# Editing a minibinder against a Solirubrobacter helix-turn-helix protein

The target is a helix-turn-helix protein from Solirubrobacter: MRSRTTDHFTRRRNVLLAQHHRDQGWSIAQIAHLLNRAPATIRGYLHDPTGTKAKARKAGYAGICHKCGAPTSGADGKGRAAQHCQRCKPQSRPRWTRETVRGAHRFWRERFGFPASSVDWSGTHARRRGGDALSRYQSARWPSQSVIRRLYGTPAAAVADAFPPEHDEHARS

The starting binder: PNMPGGMLVSRAMLRFERAVAAGSPYLDEDFQRFLRDTEAISRRYGVDPALYVKIQRERYEQAKQ

The two are predicted to dock like this:
Amino acid sequence: MRSRTTDHFTRRRNVLLAQHHRDQGWSIAQIAHLLNRAPATIRGYLHDPTGTKAKARKAGYAGICHKCGAPTSGADGKGRAAQHCQRCKPQSRPRWTRETVRGAHRFWRERFGFPASSVDWSGTHARRRGGDALSRYQSARWPSQSVIRRLYGTPAAAVADAFPPEHDEHARS
Amino acid sequence: PNMPGGMLVSRAMLRFERAVAAGSPYLDEDFQRFLRDTEAISRRYGVDPALYVKIQRERYEQAKQ
Repeated sequence: MRSRTTDHFTRRRNVLLAQHHRDQGWSIAQIAHLLNRAPATIRGYLHDPTGTKAKARKAGYAGICHKCGAPTSGADGKGRAAQHCQRCKPQSRPRWTRETVRGAHRFWRERFGFPASSVDWSGTHARRRGGDALSRYQSARWPSQSVIRRLYGTPAAAVADAFPPEHDEHARS
Repeated sequence: PNMPGGMLVSRAMLRFERAVAAGSPYLDEDFQRFLRDTEAISRRYGVDPALYVKIQRERYEQAKQ
């Protein structure tokens, strides 16, 4: 489920409907069920309908990303400013599968214009090379060489799976 | 609370929201369908349509711009 450029309208819709049904005597649980949202979210809609209080609390935690130096906001869950911006934020370690590795290769090629090599996804090599290589490596979480070897045996097999010879030229639309 | 009526209006609203998101070339007709469906649900289940119509009219007017 995703929410994109209509997030303002979607939130406003849900706030107005939550208020309406609450005024008609619906329970928080009933409203949550209707709107397919968590009960805590419904309480937030009723308590903080504009989101101003949540935004103010988040803004009160000013920090600097330890990785790129960009400003951060929000808490780290331990009462301190966030240590990473959204781009640099450490992710939960994904369980890599052939499908998600294929997706990583396609995302890399789409974003940077060339297929990732075996060294592009090595933190040691990226730091040694510096510059654009390091920046590309740091732009997201990528599968390690041990993951690639486990799933495919070789990096070439993973590339071949993501970019079969006829894929882009043959499978239009 | 009127759960069956509320669920049906929610589905009608979502259908129109999807048409807007998809860039429907027939948006005026999509909105009229939403109005008709909401009126029918209102009559059958006793749901006051005013707020639902207000919300989706604002979405419709924004999408026309």

None of these binders has been made or assayed, so every structure and every effect on binding is a prediction.

## Arg10, Asn22 and Arg62 in the binder

With arginine in place of Ser10, asparagine in place of Ala22 and arginine in place of Gln62, the mutant is about level with the start by the score. Neither docks convincingly, so there are no contacts to compare. The start remains the template, the best design so far and the one we edit next.

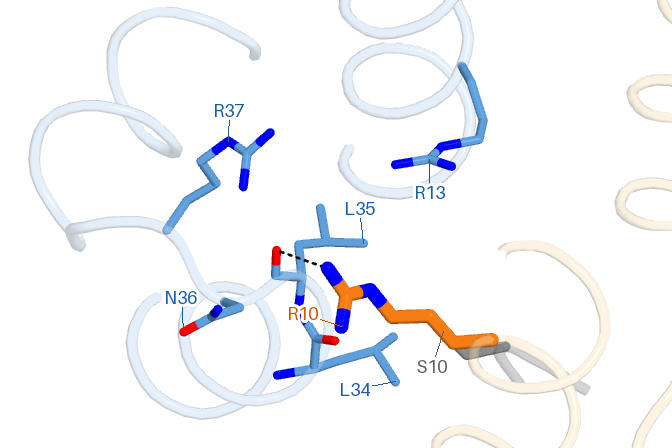
Arginine (orange) in place of Ser10 (gray), with target Arg13, Leu34 and Leu35 in blue. The close-ups each come from a single predicted structure, whose polar contacts are dashed; the discussion ignores those that don't recur across predictions.

## Ala3, Arg13 and Trp51 in the binder

Alanine in place of Met3, arginine in place of Met13 and tryptophan in place of Leu51 give a mutant that is inferior by the score. Its placement is also uncertain, so the structure offers no explanation.

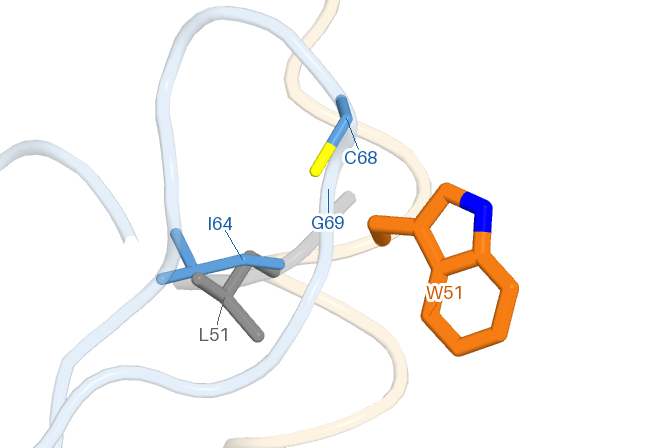
Tryptophan in place of Leu51, overlaid in the mutant's pose, with target Ile64, Cys68 and Gly69.

## Glu14, Leu59 and Glu62 in the binder

This mutant has glutamate in place of Leu14, leucine in place of Arg59 and glutamate in place of Gln62. It is superior by the score and becomes the template.

We now have a pose to read. Leu59, on the binder's third helix, rests against target Phe9, while Glu14 and Glu62 only graze target Arg13 and Thr5, respectively. Leucine is a natural partner for a phenyl ring, and a more acidic binder may suit this arginine-rich stretch of the target, but the contributions cannot be separated.

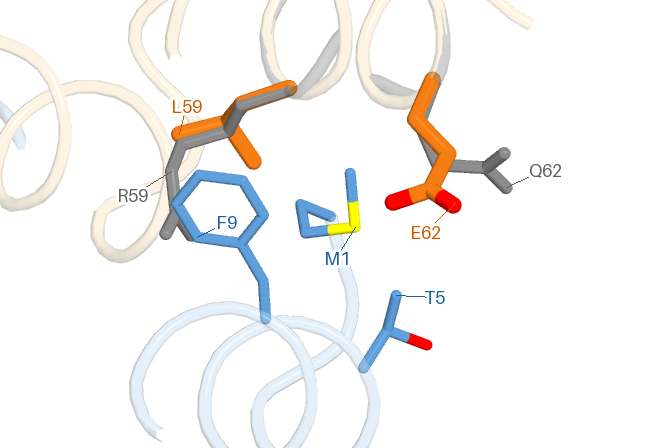
Leucine in place of Arg59 and glutamate in place of Gln62, overlaid in the mutant's pose, with target Thr5 and Phe9.

## Met10, Glu15 and Pro20 in the binder

Methionine in place of Ser10, glutamate in place of Arg15 and proline in place of Val20 leave the mutant far inferior by the score. In the template, Ser10 lies against target Leu34 and the other two make no lasting contact; the mutant has no reliable pose. Proline may disrupt the first helix, though it is not tested alone.

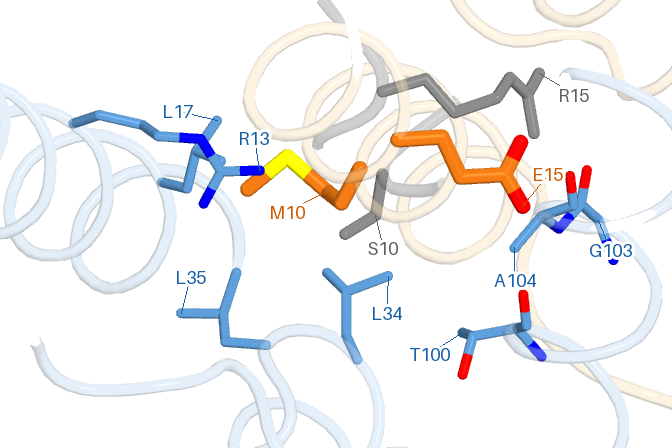
Methionine in place of Ser10 and glutamate in place of Arg15, overlaid in the template's pose, with target Arg13, Leu17, Leu34 and Leu35.

## Leu3, His20 and Met55 in the binder

With leucine in place of Met3, histidine in place of Val20 and methionine in place of Ile55, the design is far inferior by the score. Its docking becomes uncertain. The template's Met3 lies on target Trp26 and Gln30, and its Ile55 sits among target Phe9, Arg13, Leu16 and Leu17. Both replacements stay hydrophobic, so shape may matter, or His20 may be responsible.

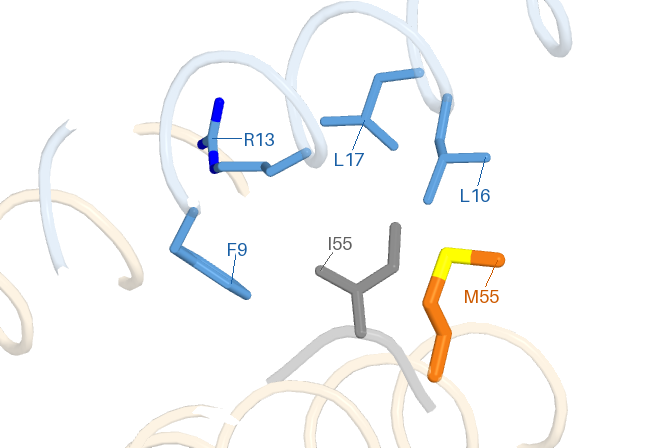
Methionine in place of Ile55, overlaid in the template's pose, with target Phe9, Arg13, Leu16 and Leu17.

## Asp62 in the binder

A single edit, aspartate in place of Glu62, is far inferior by the score. Glu62 merely brushes target Thr5, yet shortening it by one methylene, with the charge kept, leaves no dependable pose. The contacts do not explain so large a loss.

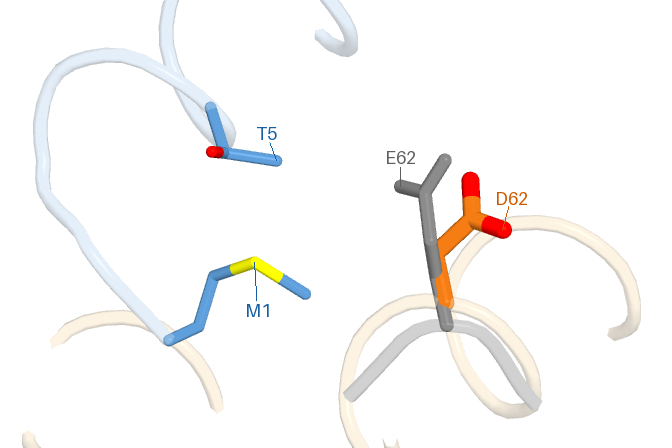
Aspartate in place of Glu62, overlaid in the template's pose, with target Met1 and Thr5.

## Val13, Arg14 and Arg62 in the binder

Here we have valine in place of Met13, arginine in place of Glu14 and arginine in place of Glu62. By the score, the mutant is inferior.

Val13 keeps methionine's contact with target Arg13 but misses target Leu17. Arg14 skims target Arg13, and Arg62 approaches target Arg12, where repulsion is plausible. The pose shifts, bringing binder Leu51 onto target Leu17 and taking binder Glu17 off target Phe9. Either charge or packing could account for the loss.

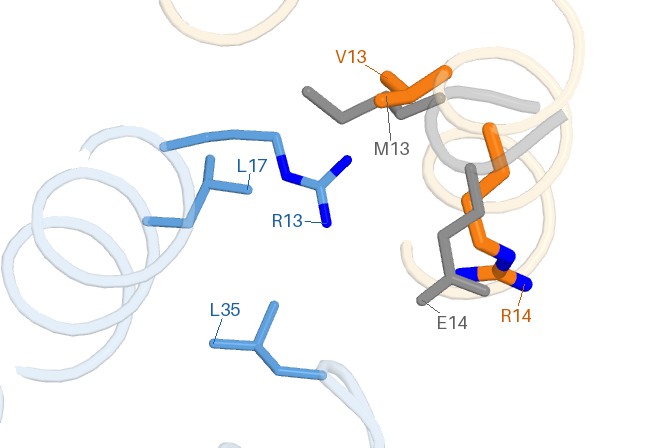
Valine in place of Met13 and arginine in place of Glu14, with target Arg13, Leu17 and Leu35.

## Phe10 in the binder

Phenylalanine in place of Ser10 is far superior by the score, and this mutant becomes the template.

Serine packs only against target Leu34, whereas the ring reaches target Arg13, Leu17, Leu34 and Leu35. It probably fills a hydrophobic hollow between two target helices that serine leaves largely empty. The gain belongs to this edit alone, and it comes despite a shift in pose that brings binder Lys54 near the like charge of target Arg12.

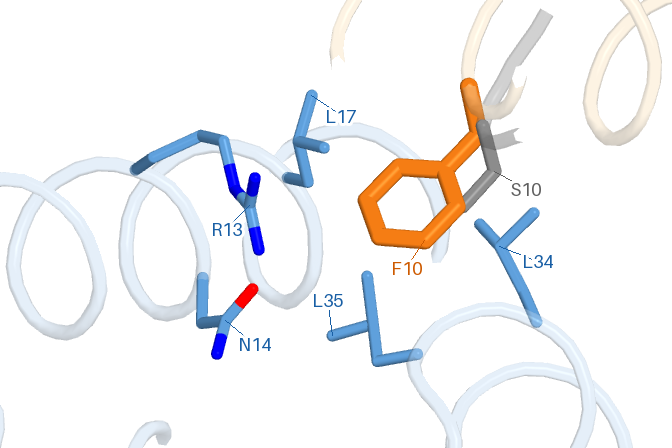
Phenylalanine in place of Ser10, with target Arg13, Leu17, Leu34 and Leu35.

## Leu14, Gln58 and Glu59 in the binder

Leucine in place of Glu14, glutamine in place of Glu58 and glutamate in place of Leu59 leave the score about unchanged, so the template stays.

Position 14 still hardly meets target Arg13, and Glu59 still lies on target Phe9, but position 58 loses a salt bridge to target Arg12. Other changes may compensate: binder Lys54 leaves that arginine, binder Met3 gains target His33, and binder Leu51 gains target Leu16 and Leu17.

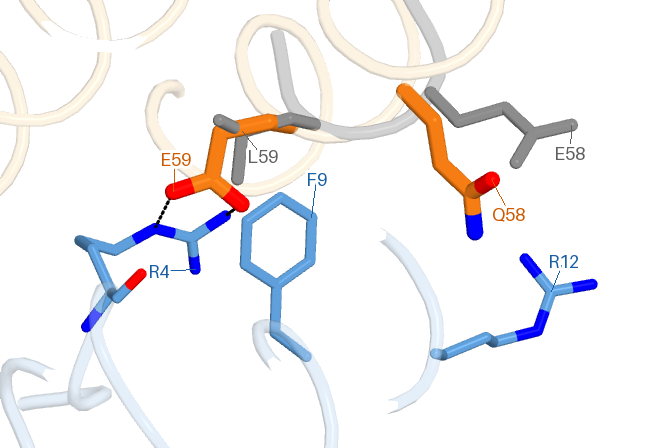
Glutamate in place of Leu59 and glutamine in place of Glu58, with target Arg4, Phe9 and Arg12.

## Asp20 in the binder

With aspartate in place of Val20, the mutant is far inferior by the score. Valine has no regular partner, while aspartate packs against target Thr6 and hydrogen-bonds to it, backbone included. However, the pose moves, and binder Glu17 loses its packing on target Phe9 and Arg13. The new bonds apparently cannot repay that rearrangement, even with binder Lys54 now clear of target Arg12.

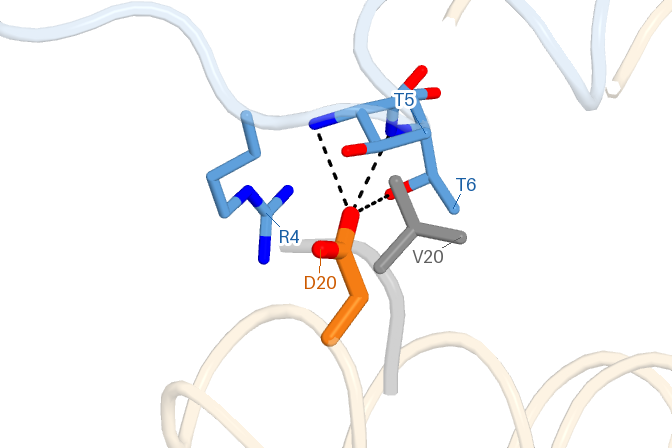
Aspartate in place of Val20, overlaid in the mutant's pose, with target Arg4, Thr5 and Thr6.

## Gln10, Asp17 and Trp23 in the binder

Glutamine in place of Phe10, aspartate in place of Glu17 and tryptophan in place of Gly23 make a mutant far inferior by the score. It cannot be placed reliably. The edits remove both the ring among the target's leucines and the glutamate that forms a salt bridge with target Arg13. Either could matter, as could losing a flexible loop glycine that has no stable target contact.

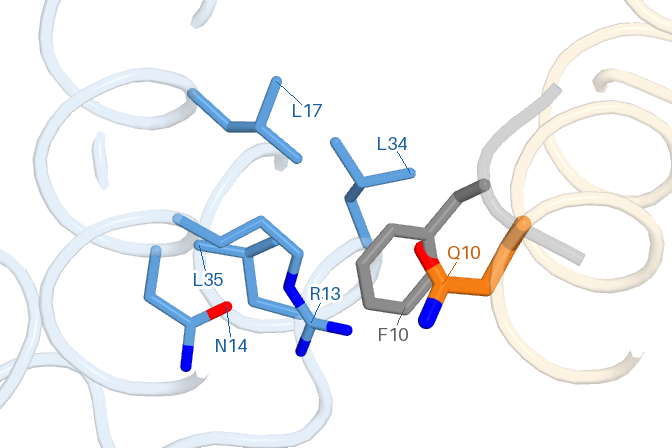
Glutamine in place of Phe10, overlaid in the template's pose, with target Arg13, Leu17, Leu34 and Leu35.

## Met1, Tyr6 and Asn56 in the binder

Now take methionine in place of Pro1, tyrosine in place of Gly6 and asparagine in place of Gln56. The mutant is superior by the score, and all three edits enter the template.

Gly6 only skims target Trp26 and Leu34, but Tyr6 settles against target His21 and Trp26. Met1 gives up proline's contact with that tryptophan, and position 56 stays at the fringe of target Phe9. Elsewhere, binder Met3 gains target His33 and binder Leu51 gains target Leu17, while binder Glu17 stops packing on target Arg13 and binder Lys54 leaves target Arg12. Aromatic packing by Tyr6 is an attractive explanation, but no mutant isolates it.

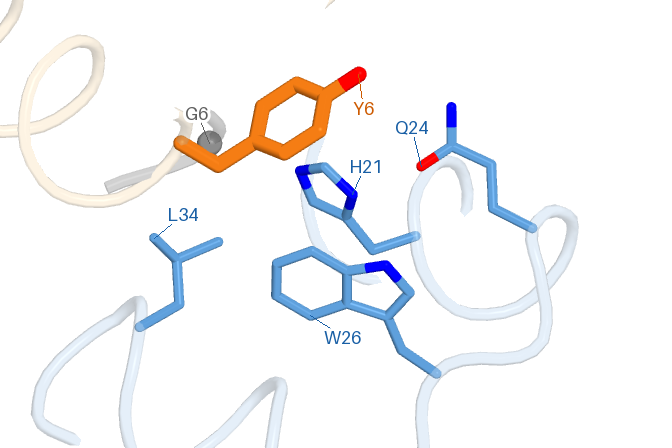
Tyrosine in place of Gly6, with target His21, Gln24, Trp26 and Leu34.

## Ile7, Ala27 and His62 in the binder

Isoleucine in place of Met7, alanine in place of Leu27 and histidine in place of Glu62 score on a par with the template and are not kept. Met7 leans on target His33, whereas Ile7 only brushes that histidine and target Leu34, suggesting a contact with some latitude. Positions 27 and 62 hold no contact in either design.

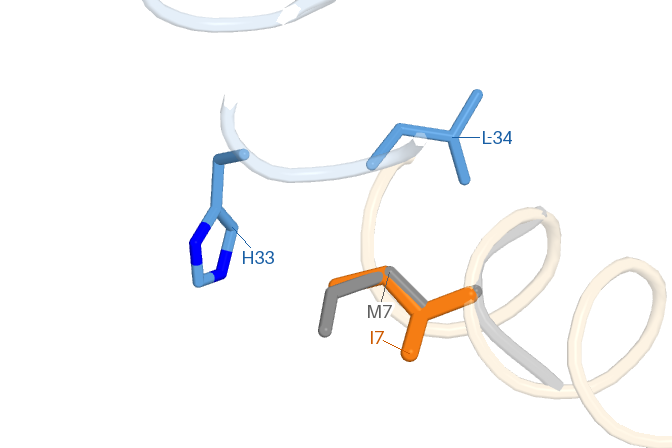
Isoleucine in place of Met7, with target His33 and Leu34.

## Phe27 in the binder

Phenylalanine in place of Leu27 makes no real difference to the score, and the template stands. Neither side chain, on the binder's second helix, engages the target.

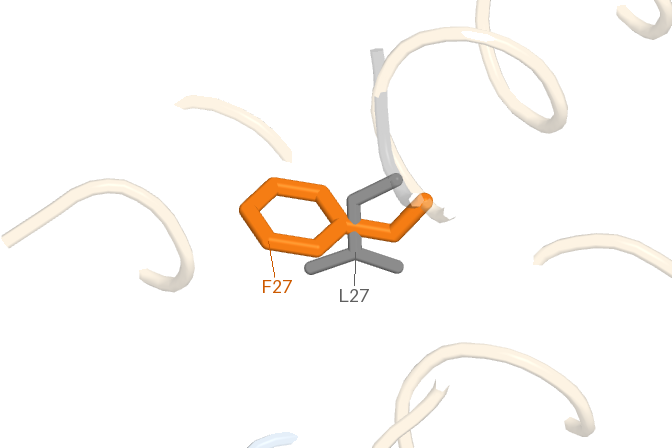
Phenylalanine in place of Leu27, overlaid in the mutant's pose, with no target residue near enough to draw.

## His24, Phe55 and Thr59 in the binder

The mutant with histidine in place of Ser24, phenylalanine in place of Ile55 and threonine in place of Leu59 is inferior by the score.

Phe55 retains target Arg13, Leu16 and Leu17 but loses target Phe9, which Thr59 scarcely reaches. Binder Glu17 trades packing on that ring for target Arg13, and binder Tyr52 stops packing on target His21. Loop position 24 stays uninvolved. The common thread, and a likely cause, is poorer coverage of target Phe9.

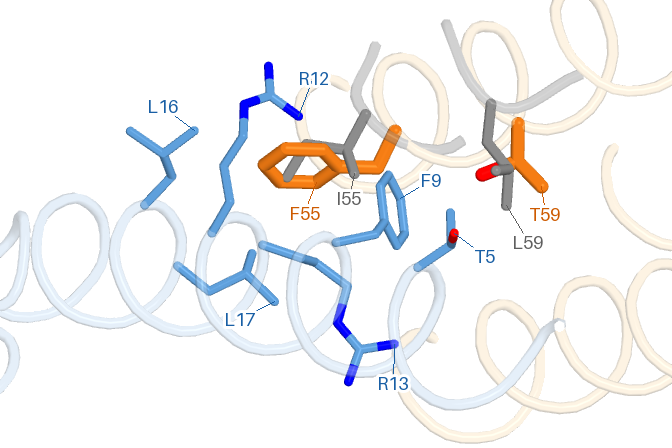
Phenylalanine in place of Ile55 and threonine in place of Leu59, with target Phe9, Arg13, Leu16 and Leu17.

## Ile3, Leu17 and Ala20 in the binder

Isoleucine in place of Met3, leucine in place of Glu17 and alanine in place of Val20 are together far inferior by the score. No trustworthy pose remains. Leucine cannot reproduce the salt bridge to target Arg13, and branched isoleucine may fit poorly where methionine spans target Trp26, Gln30 and His33. Ala20 may also contribute.

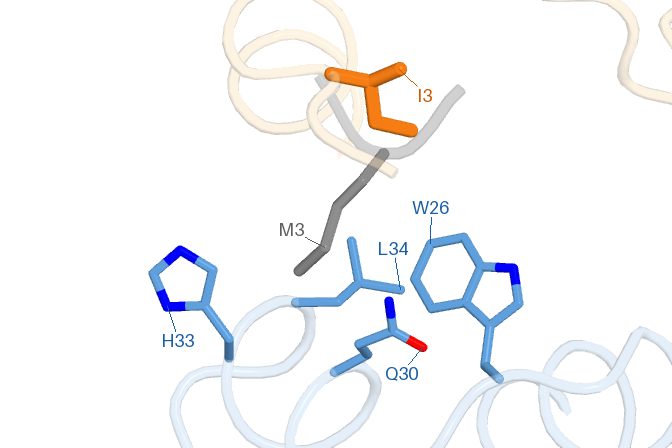
Isoleucine in place of Met3, overlaid in the template's pose, with target Trp26, Gln30 and His33.

## Met64 in the binder

With methionine in place of Lys64, the score is essentially the same, and the edit is not carried forward. Near the end of the third helix, neither residue finds a steady partner on the target.

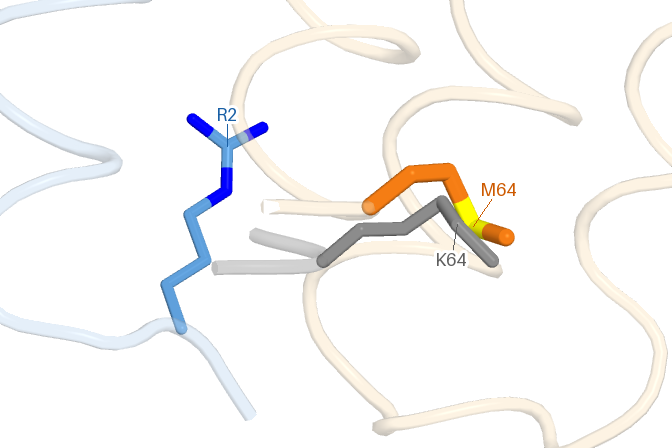
Methionine in place of Lys64, with target Arg2.

## Gly6, Lys10 and Arg59 in the binder

This mutant carries glycine in place of Tyr6, lysine in place of Phe10 and arginine in place of Leu59. By the score it is far inferior.

Gly6 gives up target His21 and Trp26. Lys10 still lies on target Leu34 and Leu35, even hydrogen-bonding to the former's backbone, but loses target Arg13 and Leu17. Arg59 stays on target Phe9 while nearing the positive charge of target Arg2, and binder Ile55 slips off target Phe9. Lost aromatic packing and charge repulsion probably combine.

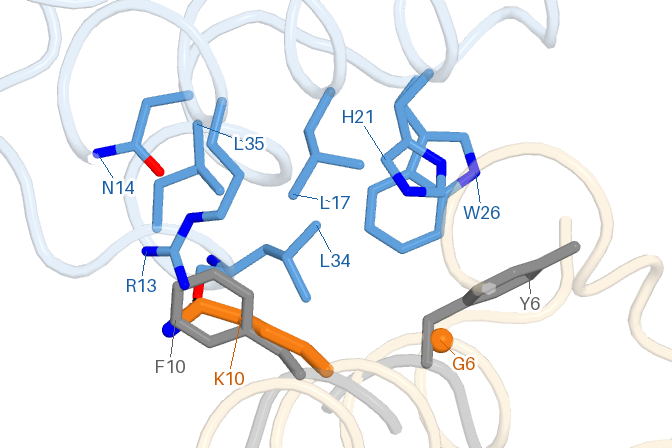
Lysine in place of Phe10 and glycine in place of Tyr6, with target Leu17, His21, Trp26, Leu34 and Leu35.

## Val38, Arg39 and Arg64 in the binder

Valine in place of Thr38, arginine in place of Glu39 and arginine in place of Lys64 roughly tie with the template by the score and are not kept. None of these positions makes a persistent target contact before or after.

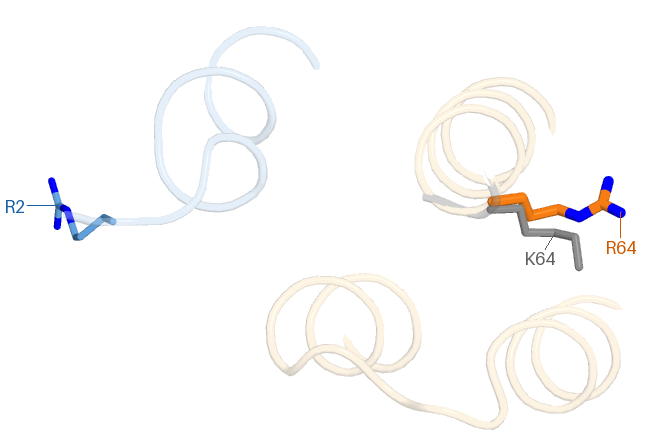
Arginine in place of Lys64, with target Arg2.

## The resulting design and what the target wants

The best design is the last template: MNMPGYMLVFRAMERFERAVAAGSPYLDEDFQRFLRDTEAISRRYGVDPALYVKINRELYEEAKQ

It differs from the start by Met1, Tyr6, Phe10, Glu14, Asn56, Leu59 and Glu62, is far superior to it by the score, and has a confidently predicted interface.

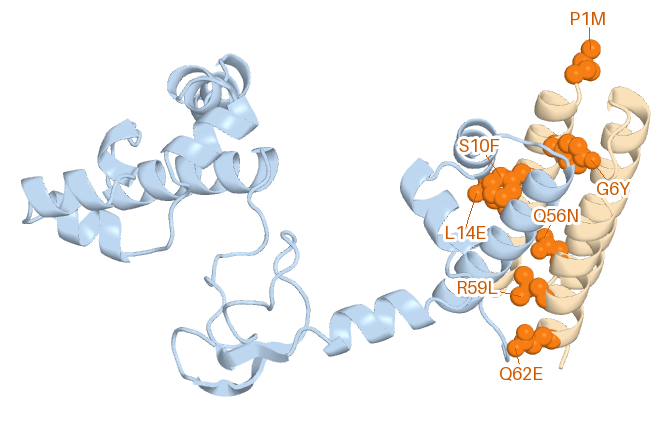
The final complex, with the target pale blue, the binder pale orange and side chains changed from the start as orange spheres.

The predictions favor a largely hydrophobic face built from the binder's first and third helices. The clearest preference is for phenylalanine at 10, among target Arg13, Leu17, Leu34 and Leu35. Combined edits also support flexible methionine at 3 against target Trp26, Gln30 and His33, tyrosine at 6 against target His21 and Trp26, and glutamate at 17 paired with target Arg13. Binder Met7 and Met13 add packing on target His33 and Arg13, respectively.

On the third helix, the favored design covers target Phe9 with aliphatic Ile55 and Leu59, although 59 tolerates glutamate in one combination. Binder Leu51 lies on target Leu17 and His20, and binder Tyr52 packs against target Leu17 and His21, hydrogen-bonding to the latter.

The predictions disfavor small or polar residues at 10, uncovering target Phe9, and probably added positive charge at 59 or 62, near target Arg2 and Arg12. Aspartate at 20 or 62 is costly even alone, and every mutant that replaces Val20 is far inferior, so a position with little contact is not necessarily free to change.